Designing a minibinder against a Marseillevirus MORN repeat protein

The starting design is a 78-residue helical minibinder with a long loop between its second and third helices. It has no settled position on its target, a MORN repeat-containing protein from an unclassified Marseillevirus.

Target sequence: METFLEPREWSALYLVVEQRLVERKETERWEETLNGKRVAVEETGTFSYLLGTNTRHGPFKIVEKRKHMELESFGTFFNGKLEGEFSQKKYLVSDTEGRSMCPLETMSVYKKGRRETFLLK

Starting design: MDEELKKRIYERLAKTPEDREVVEMLIDFFDAPGGGLSPLLKVAYDVDPEKILEKLREKLKDNEVGRKVIEEIRKALQ

Co-folded model of the target and the binder:
Amino acid sequence: METFLEPREWSALYLVVEQRLVERKETERWEETLNGKRVAVEETGTFSYLLGTNTRHGPFKIVEKRKHMELESFGTFFNGKLEGEFSQKKYLVSDTEGRSMCPLETMSVYKKGRRETFLLK
Amino acid sequence: MDEELKKRIYERLAKTPEDREVVEMLIDFFDAPGGGLSPLLKVAYDVDPEKILEKLREKLKDNEVGRKVIEEIRKALQ
Repeated sequence: METFLEPREWSALYLVVEQRLVERKETERWEETLNGKRVAVEETGTFSYLLGTNTRHGPFKIVEKRKHMELESFGTFFNGKLEGEFSQKKYLVSDTEGRSMCPLETMSVYKKGRRETFLLK
Repeated sequence: MDEELKKRIYERLAKTPEDREVVEMLIDFFDAPGGGLSPLLKVAYDVDPEKILEKLREKLKDNEVGRKVIEEIRKALQ
């Protein structure tokens, strides 16, 4: 009997394993056409994954960079689905002044991957 | 954004290199799919175009070309 894990001990072990997160950085690059010219777009995301899986769980941040715009996105995954607050900040970028100090901000609330609310700040 | 609208804005308002930068900035900002599908996330940036224009109007109230671009976009939304 001493070799058996009690049900509660087993559950606690599973909770620890399920909540262990590994951070991964992922990048996509492509080109788009703006006024007849090819311009680069880069999107970099930092996501938390459940250890030993490809399931996103926990906080993430994404930064998309374009010639005249930068977009920051922040949110949380719960077992592979968006959950809770999801916010974005969209900045104007000029060649002479750089990133604007006052972004256009949005916030949404997700529940099990579905958007429940939306607010423009 | 409608491609015809973009062409009209460029033709009428992007007369100098400086004006062209303002036009490109606003078209890229308003049309950029940060409001579209993110390949890493697959979530659209879902903002009411009218609310975007209200915010931009305030930020660019002292820029003549910026004001005109915003008005062209607003007219197209009606």

All structures and outcomes here are computed predictions, plausible but untested by experiment. Each step alters the working design, meaning the best so far. Residues belong to the binder unless identified as the target's.

1. Swapping E to K at position 21 appears to have essentially no effect on predicted binding. The new lysine, in helix 2, makes no lasting contact with the target, which may be why reversing the charge matters so little. E21 stays.

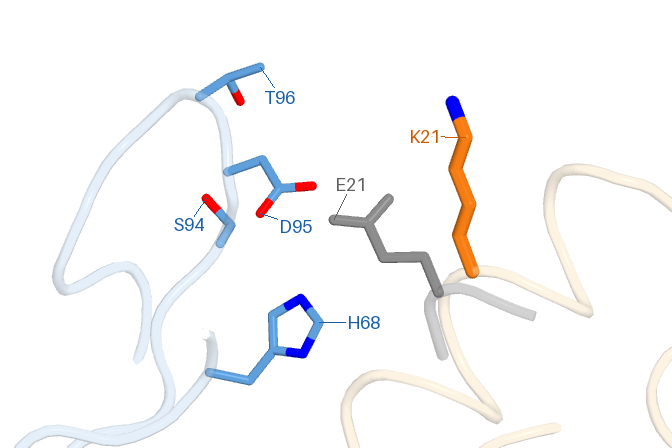
E to K at position 21 near target H68, S94, D95 and T96, with the old side chain gray, the new one orange and target residues blue. Here and below, any dashes link polar atoms that lie close in one sampled model; the text follows the consensus of the predictions, so the two can differ.

2. The predicted affinity conferred by S to N at position 38 trails that of the working design. The swap puts a larger polar group in the loop, but neither version docks reliably, so contacts cannot explain the loss.

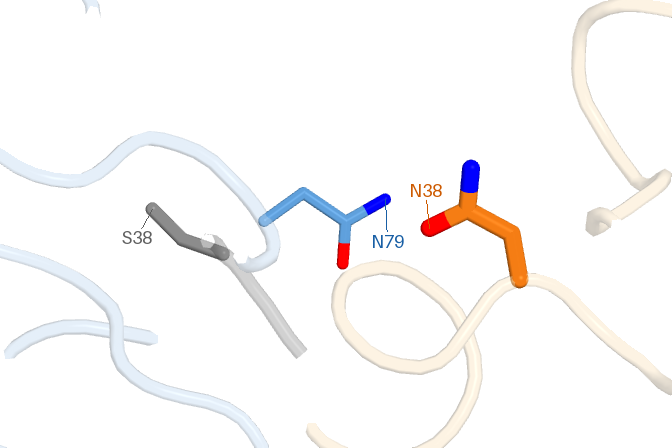
S to N at position 38 near target N79, with the old binder overlaid on the new pose.

3. Binding after D to S at position 46 is predicted to be weaker. The loop gives up a negative charge, though again there is no dependable pose to interpret.

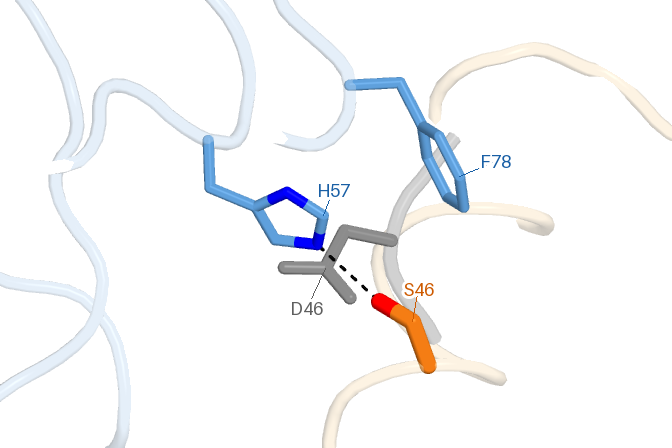
D to S at position 46 near target H57 and F78, with the old binder overlaid on the new pose.

4. Next comes L to M at position 60, and the result is a tighter predicted binder. M60, in helix 3, has no consistent target partner, so the flexible methionine may act indirectly, through the binder's own packing. The swap is carried forward, and the working design now has a pose whose contacts we can follow.

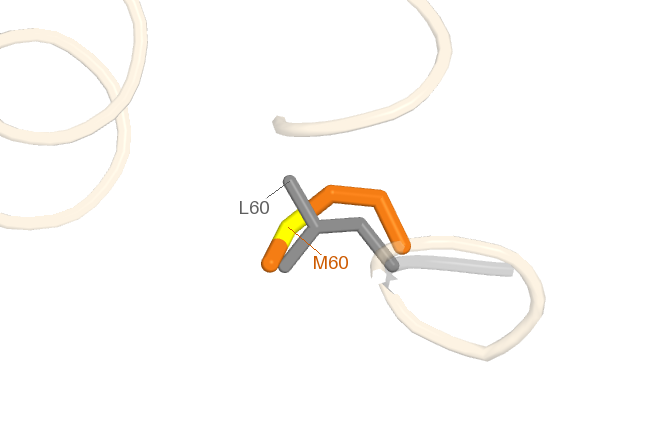
L to M at position 60, with no target residue near enough to draw.

5. Swapping K to M at position 51 appears to impair modelled binding. K51, in helix 3, rests against target L120. Methionine should suit a leucine neighbour, yet the pose becomes uncertain, hinting that lysine's charged tip matters beyond this contact.

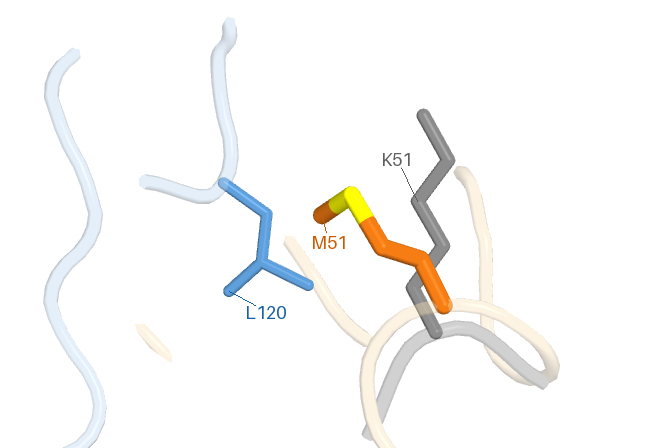
K to M at position 51 near target L120, overlaid on the earlier pose.

6. The expected affinity with V to M at position 43 falls below that of the working design. V43, in the loop, lies against target F86, while the variant finds no reliable placement. A compact, branched side chain may fit this ring better than a long one.

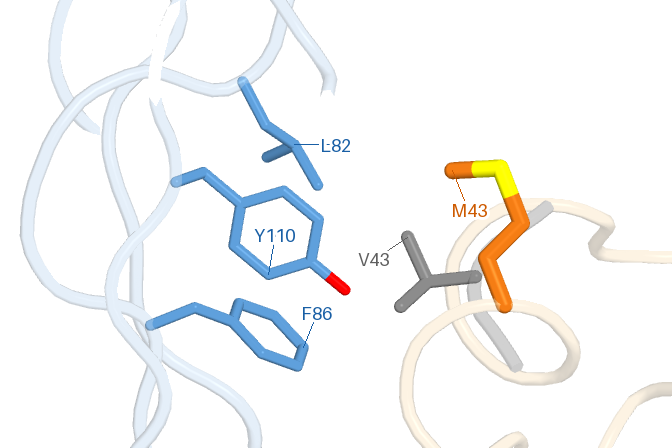
V to M at position 43 near target L82, F86 and Y110.

7. Binding after M to F at position 25 is computed to be weaker. M25 reaches from helix 2 to target H68 and S94, and with phenylalanine the docking is unresolved. A rigid ring may adapt poorly to the space that methionine occupies.

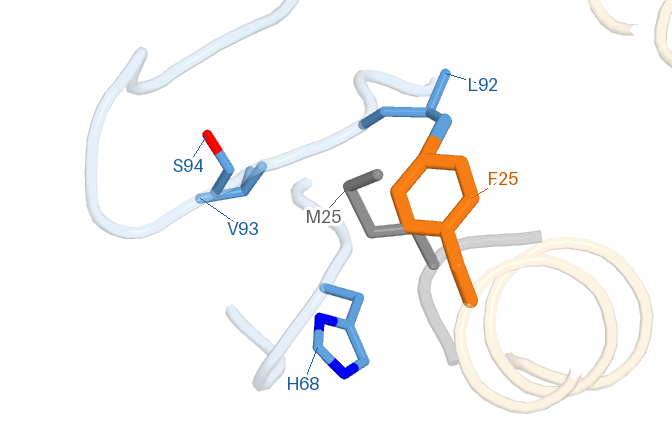
M to F at position 25 near target H68, L92, V93 and S94.

8. This step pairs Y to L at position 10 with P to N at position 39, giving a looser predicted binder. Y10, in helix 1, meets target N35, and P39, in the loop, meets target E28 and W30. The variant has no settled pose. Proline both stiffens a loop and sits well against tryptophan, but either swap could be responsible.

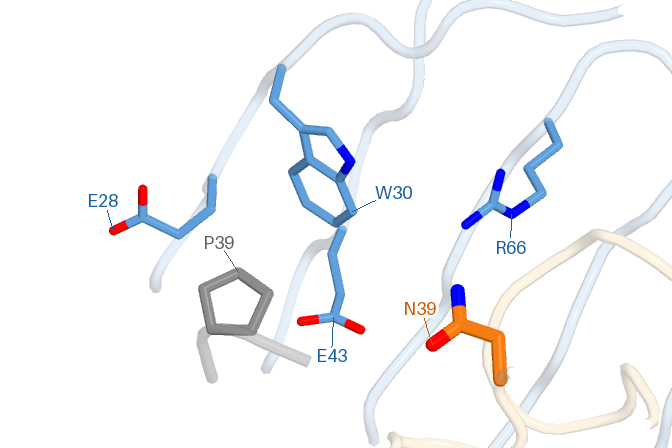
P to N at position 39 near target E28, W30, E43 and R66, overlaid on the earlier pose.

9. Swapping R to Y at position 20 and F to N at position 29 appears to impair predicted binding severely. Both lie in helix 2. R20 has no regular partner, whereas F29 nestles among target K90, Y91, L92 and L104, with a backbone hydrogen bond to that lysine. The variant no longer docks reliably. Losing the large hydrophobic ring is the likelier cause, though it is not tested alone.

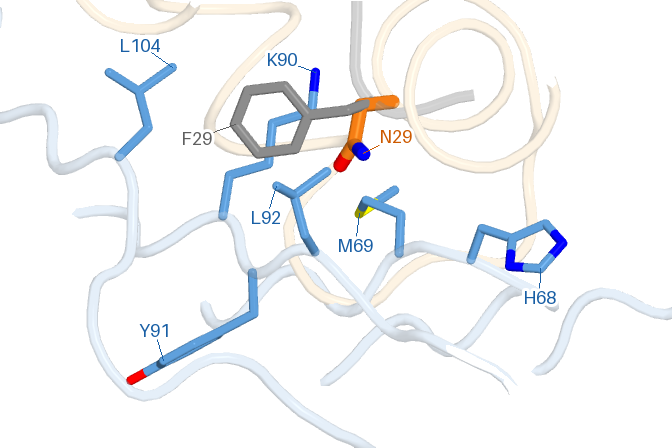
F to N at position 29 near target K90, Y91, L92 and L104, overlaid on the earlier pose.

10. The modelled affinity conferred by P to R at position 33 and Y to P at position 45 trails that of the working design. In the loop, P33 touches target L71 and Y45 lies along target Q88 and K90. Afterwards the placement is uncertain. Removing one proline and adding another may reshape the loop, and an aromatic ring is lost too.

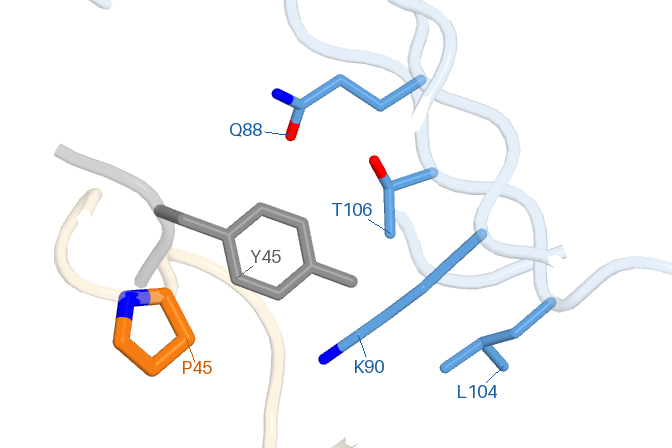
Y to P at position 45 near target Q88, K90, L104 and T106, overlaid on the earlier pose.

11. Binding after V to I at position 47 and I to L at position 52 is predicted to be much weaker. V47, in the loop, contacts target F118, and I52, in helix 3, contacts target L104. Both replacements are hydrophobic, yet no clear pose remains, suggesting that shape matters at one or both sites.

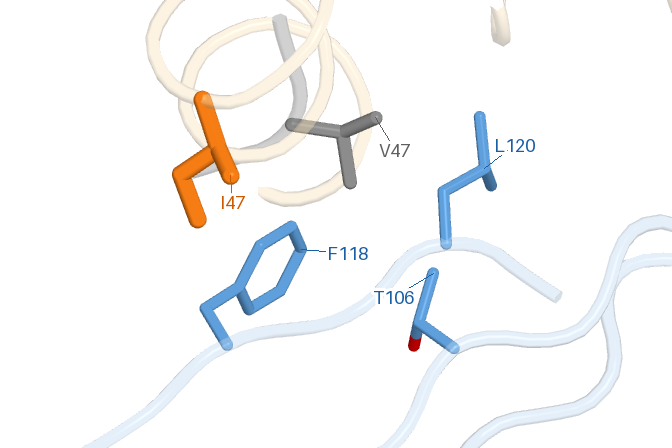
V to I at position 47 near target T106, F118 and L120, overlaid on the earlier pose.

12. Here P to H at position 39 accompanies K to L at position 55, and the result is a far looser predicted binder. The proline beside target E28 and W30 is removed. So is the helix 3 lysine that leans on target L104 and hydrogen-bonds to the backbone of target K121, a bond leucine's side chain cannot make. Either loss could account for the unresolved docking that follows.

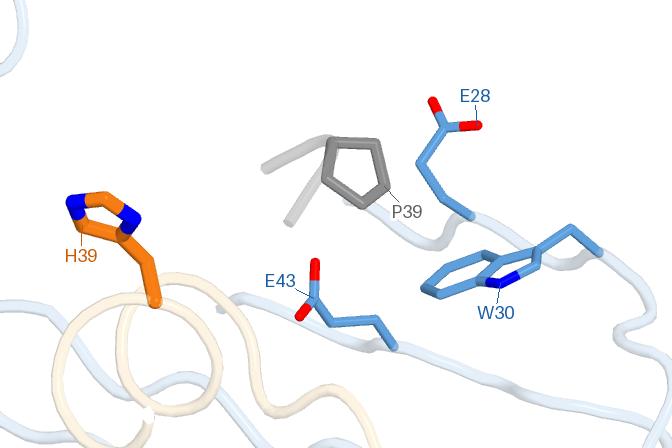
P to H at position 39 near target E28, W30 and E43, overlaid on the earlier pose.

13. Swapping Y to F at position 45 and K to E at position 59 appears to improve predicted binding greatly. F45 keeps tyrosine's contacts with target Q88 and K90 and adds target L71, L104 and T106. Without the hydroxyl, the ring may settle more easily into this partly hydrophobic patch. In helix 3, K59 touches target C102 and bonds to its backbone, whereas E59 rests on target L92. Elsewhere, K6 replaces Y10 against target N35 and hydrogen-bonds to it, and E24 gains a salt bridge to target K37. E21 and D28 lose their bonds to the target backbone. The credit cannot be divided, and both swaps are carried forward.

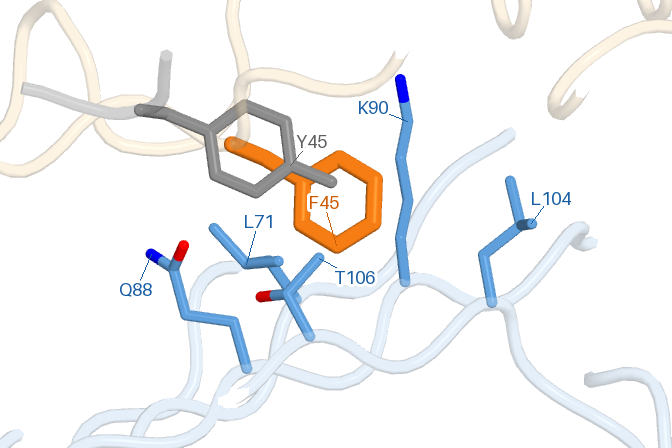
Y to F at position 45 near target L71, Q88, K90, L104 and T106.

14. The computed affinity with L to A at position 41 falls far below that of the working design. L41 extends from the loop into a hydrophobic cluster of target F60, I62, L82 and F86. Alanine keeps no lasting contact, and P33, P39 and L40 also lose contacts. This single swap suggests that leucine anchors the surrounding loop.

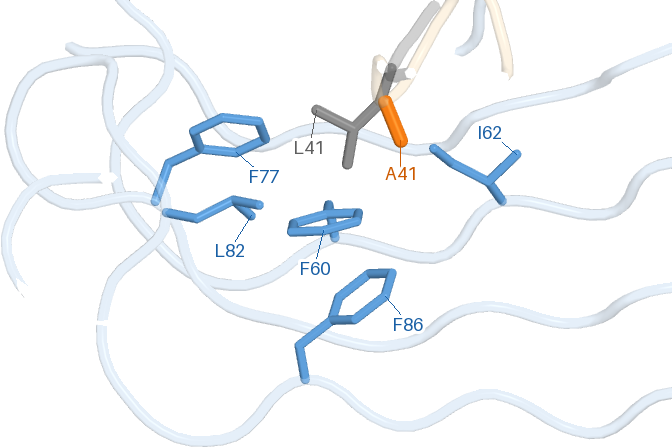
L to A at position 41 near target F60, I62, F77, L82 and F86.

15. Binding after E to M at position 59 is expected to be much weaker. Both side chains touch target L92, so that contact does not explain the drop. Further away, P33 leaves target R66, V43 loses its backbone bond to target Q88, and K55 loses its bond to the backbone of target C102. Glutamate may help position K55, one helical turn away.

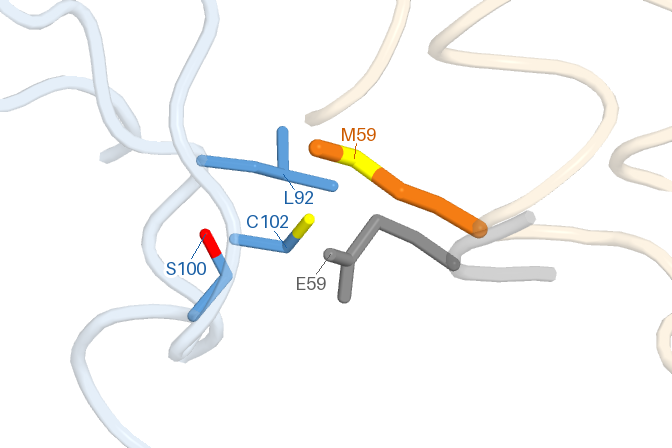
E to M at position 59 near target L92, S100 and C102.

16. This step combines E to D at position 24 with F to R at position 45, giving a far looser predicted binder. The shorter D24, in helix 2, loses the salt bridge to target K37 and only grazes target H68. R45 keeps target L71 and Q88 and bridges to target E64, but leaves target K90, L104 and T106. P39 and V43 lose contacts, while D46 pairs with target R115. The new salt bridges seemingly cannot repay the combined losses.

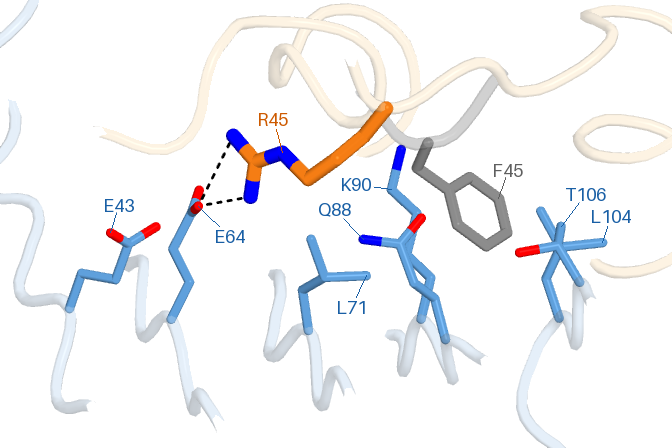
F to R at position 45 near target E64, L71, Q88, K90, L104 and T106.

17. Swapping L to Y at position 37 and P to Y at position 39 appears to impair modelled binding severely. L37 rests on target E32, while Y37 merely brushes target E43 and E64. Y39 keeps target W30 but leaves target E28, and both Y39 and L40 gain backbone bonds to target E43. G35, L41 and V43 all lose contacts, suggesting that the bulky rings displace the loop.

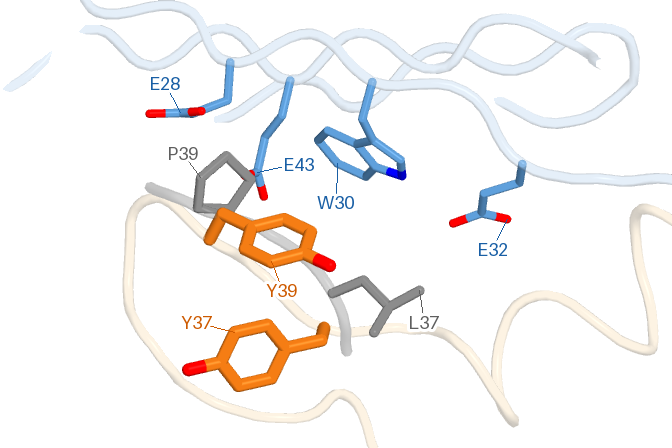
L to Y at position 37 and P to Y at position 39 near target E28, W30, E32 and E43.

18. The predicted affinity conferred by M to L at position 25 and K to E at position 51 lies far below that of the working design. L25 retains target H68, L92 and S94, and E51 retains target L120, so local contacts offer no explanation. The loop shifts, gaining contacts with target E43 and R115 but losing backbone bonds at A32 and G35 and the hold of L41 on target L82. Step 5 makes the lost lysine a suspect, without clearing the other swap.

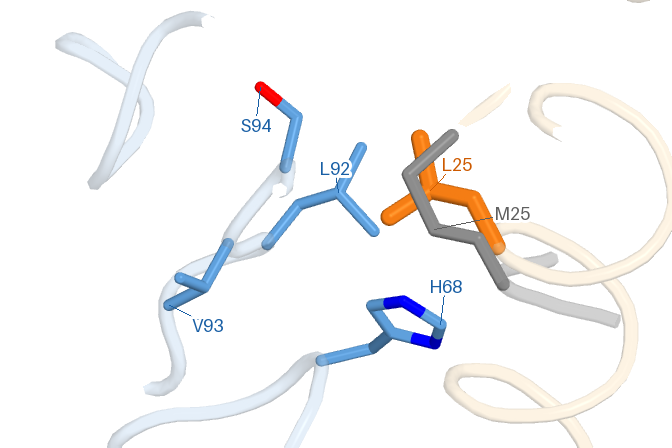
M to L at position 25 near target H68, L92, V93 and S94.

19. Binding after I to H at position 27 is predicted to be about the same. I27, in helix 2, only skims target N35, while H27 makes a backbone hydrogen bond to it. That gain may be offset as K6 stops resting against target N35 and A32 loses its backbone bond to target K90. I27 stays.

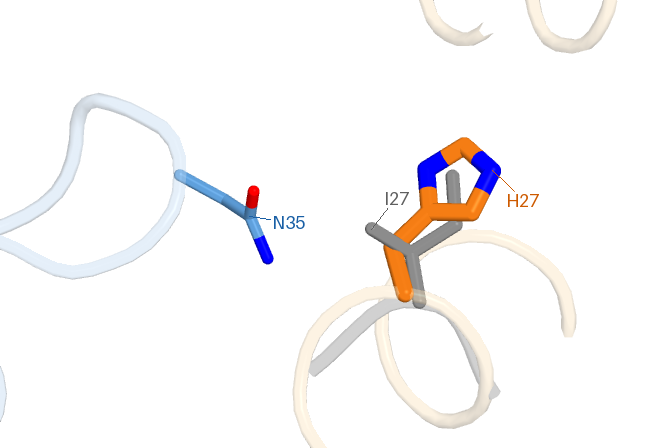
I to H at position 27 near target N35.

The best design overall comes from step 13 and is predicted to bind far better than the start. It carries Y to F at position 45, K to E at position 59 and L to M at position 60.

Final design: MDEELKKRIYERLAKTPEDREVVEMLIDFFDAPGGGLSPLLKVAFDVDPEKILEKLREEMKDNEVGRKVIEEIRKALQ

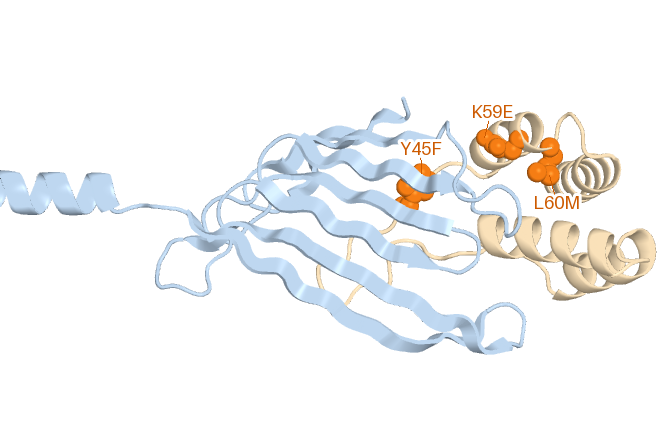
The final complex, with the target pale blue, the binder pale orange and side chains that differ from the start as orange spheres.

The predictions favor a loop that lays well-fitted hydrophobic side chains across the target's strands. The clearest case is L41, against target F60, I62, L82 and F86, supported by a compact V43 beside target F86. Paired swaps suggest, less firmly, keeping P39 against target W30 and phenylalanines at 29 and 45 around target K90 and L104. In the helices, the predictions favor flexible methionines at 25 and 60, lysine at 51 and glutamate at 59.

They argue against shrinking L41, crowding the loop with larger side chains, moving its prolines, or trading hydrophobic contact for new polar bonds. Even conservative swaps deserve caution, as positions 47 and 52 show when changed together.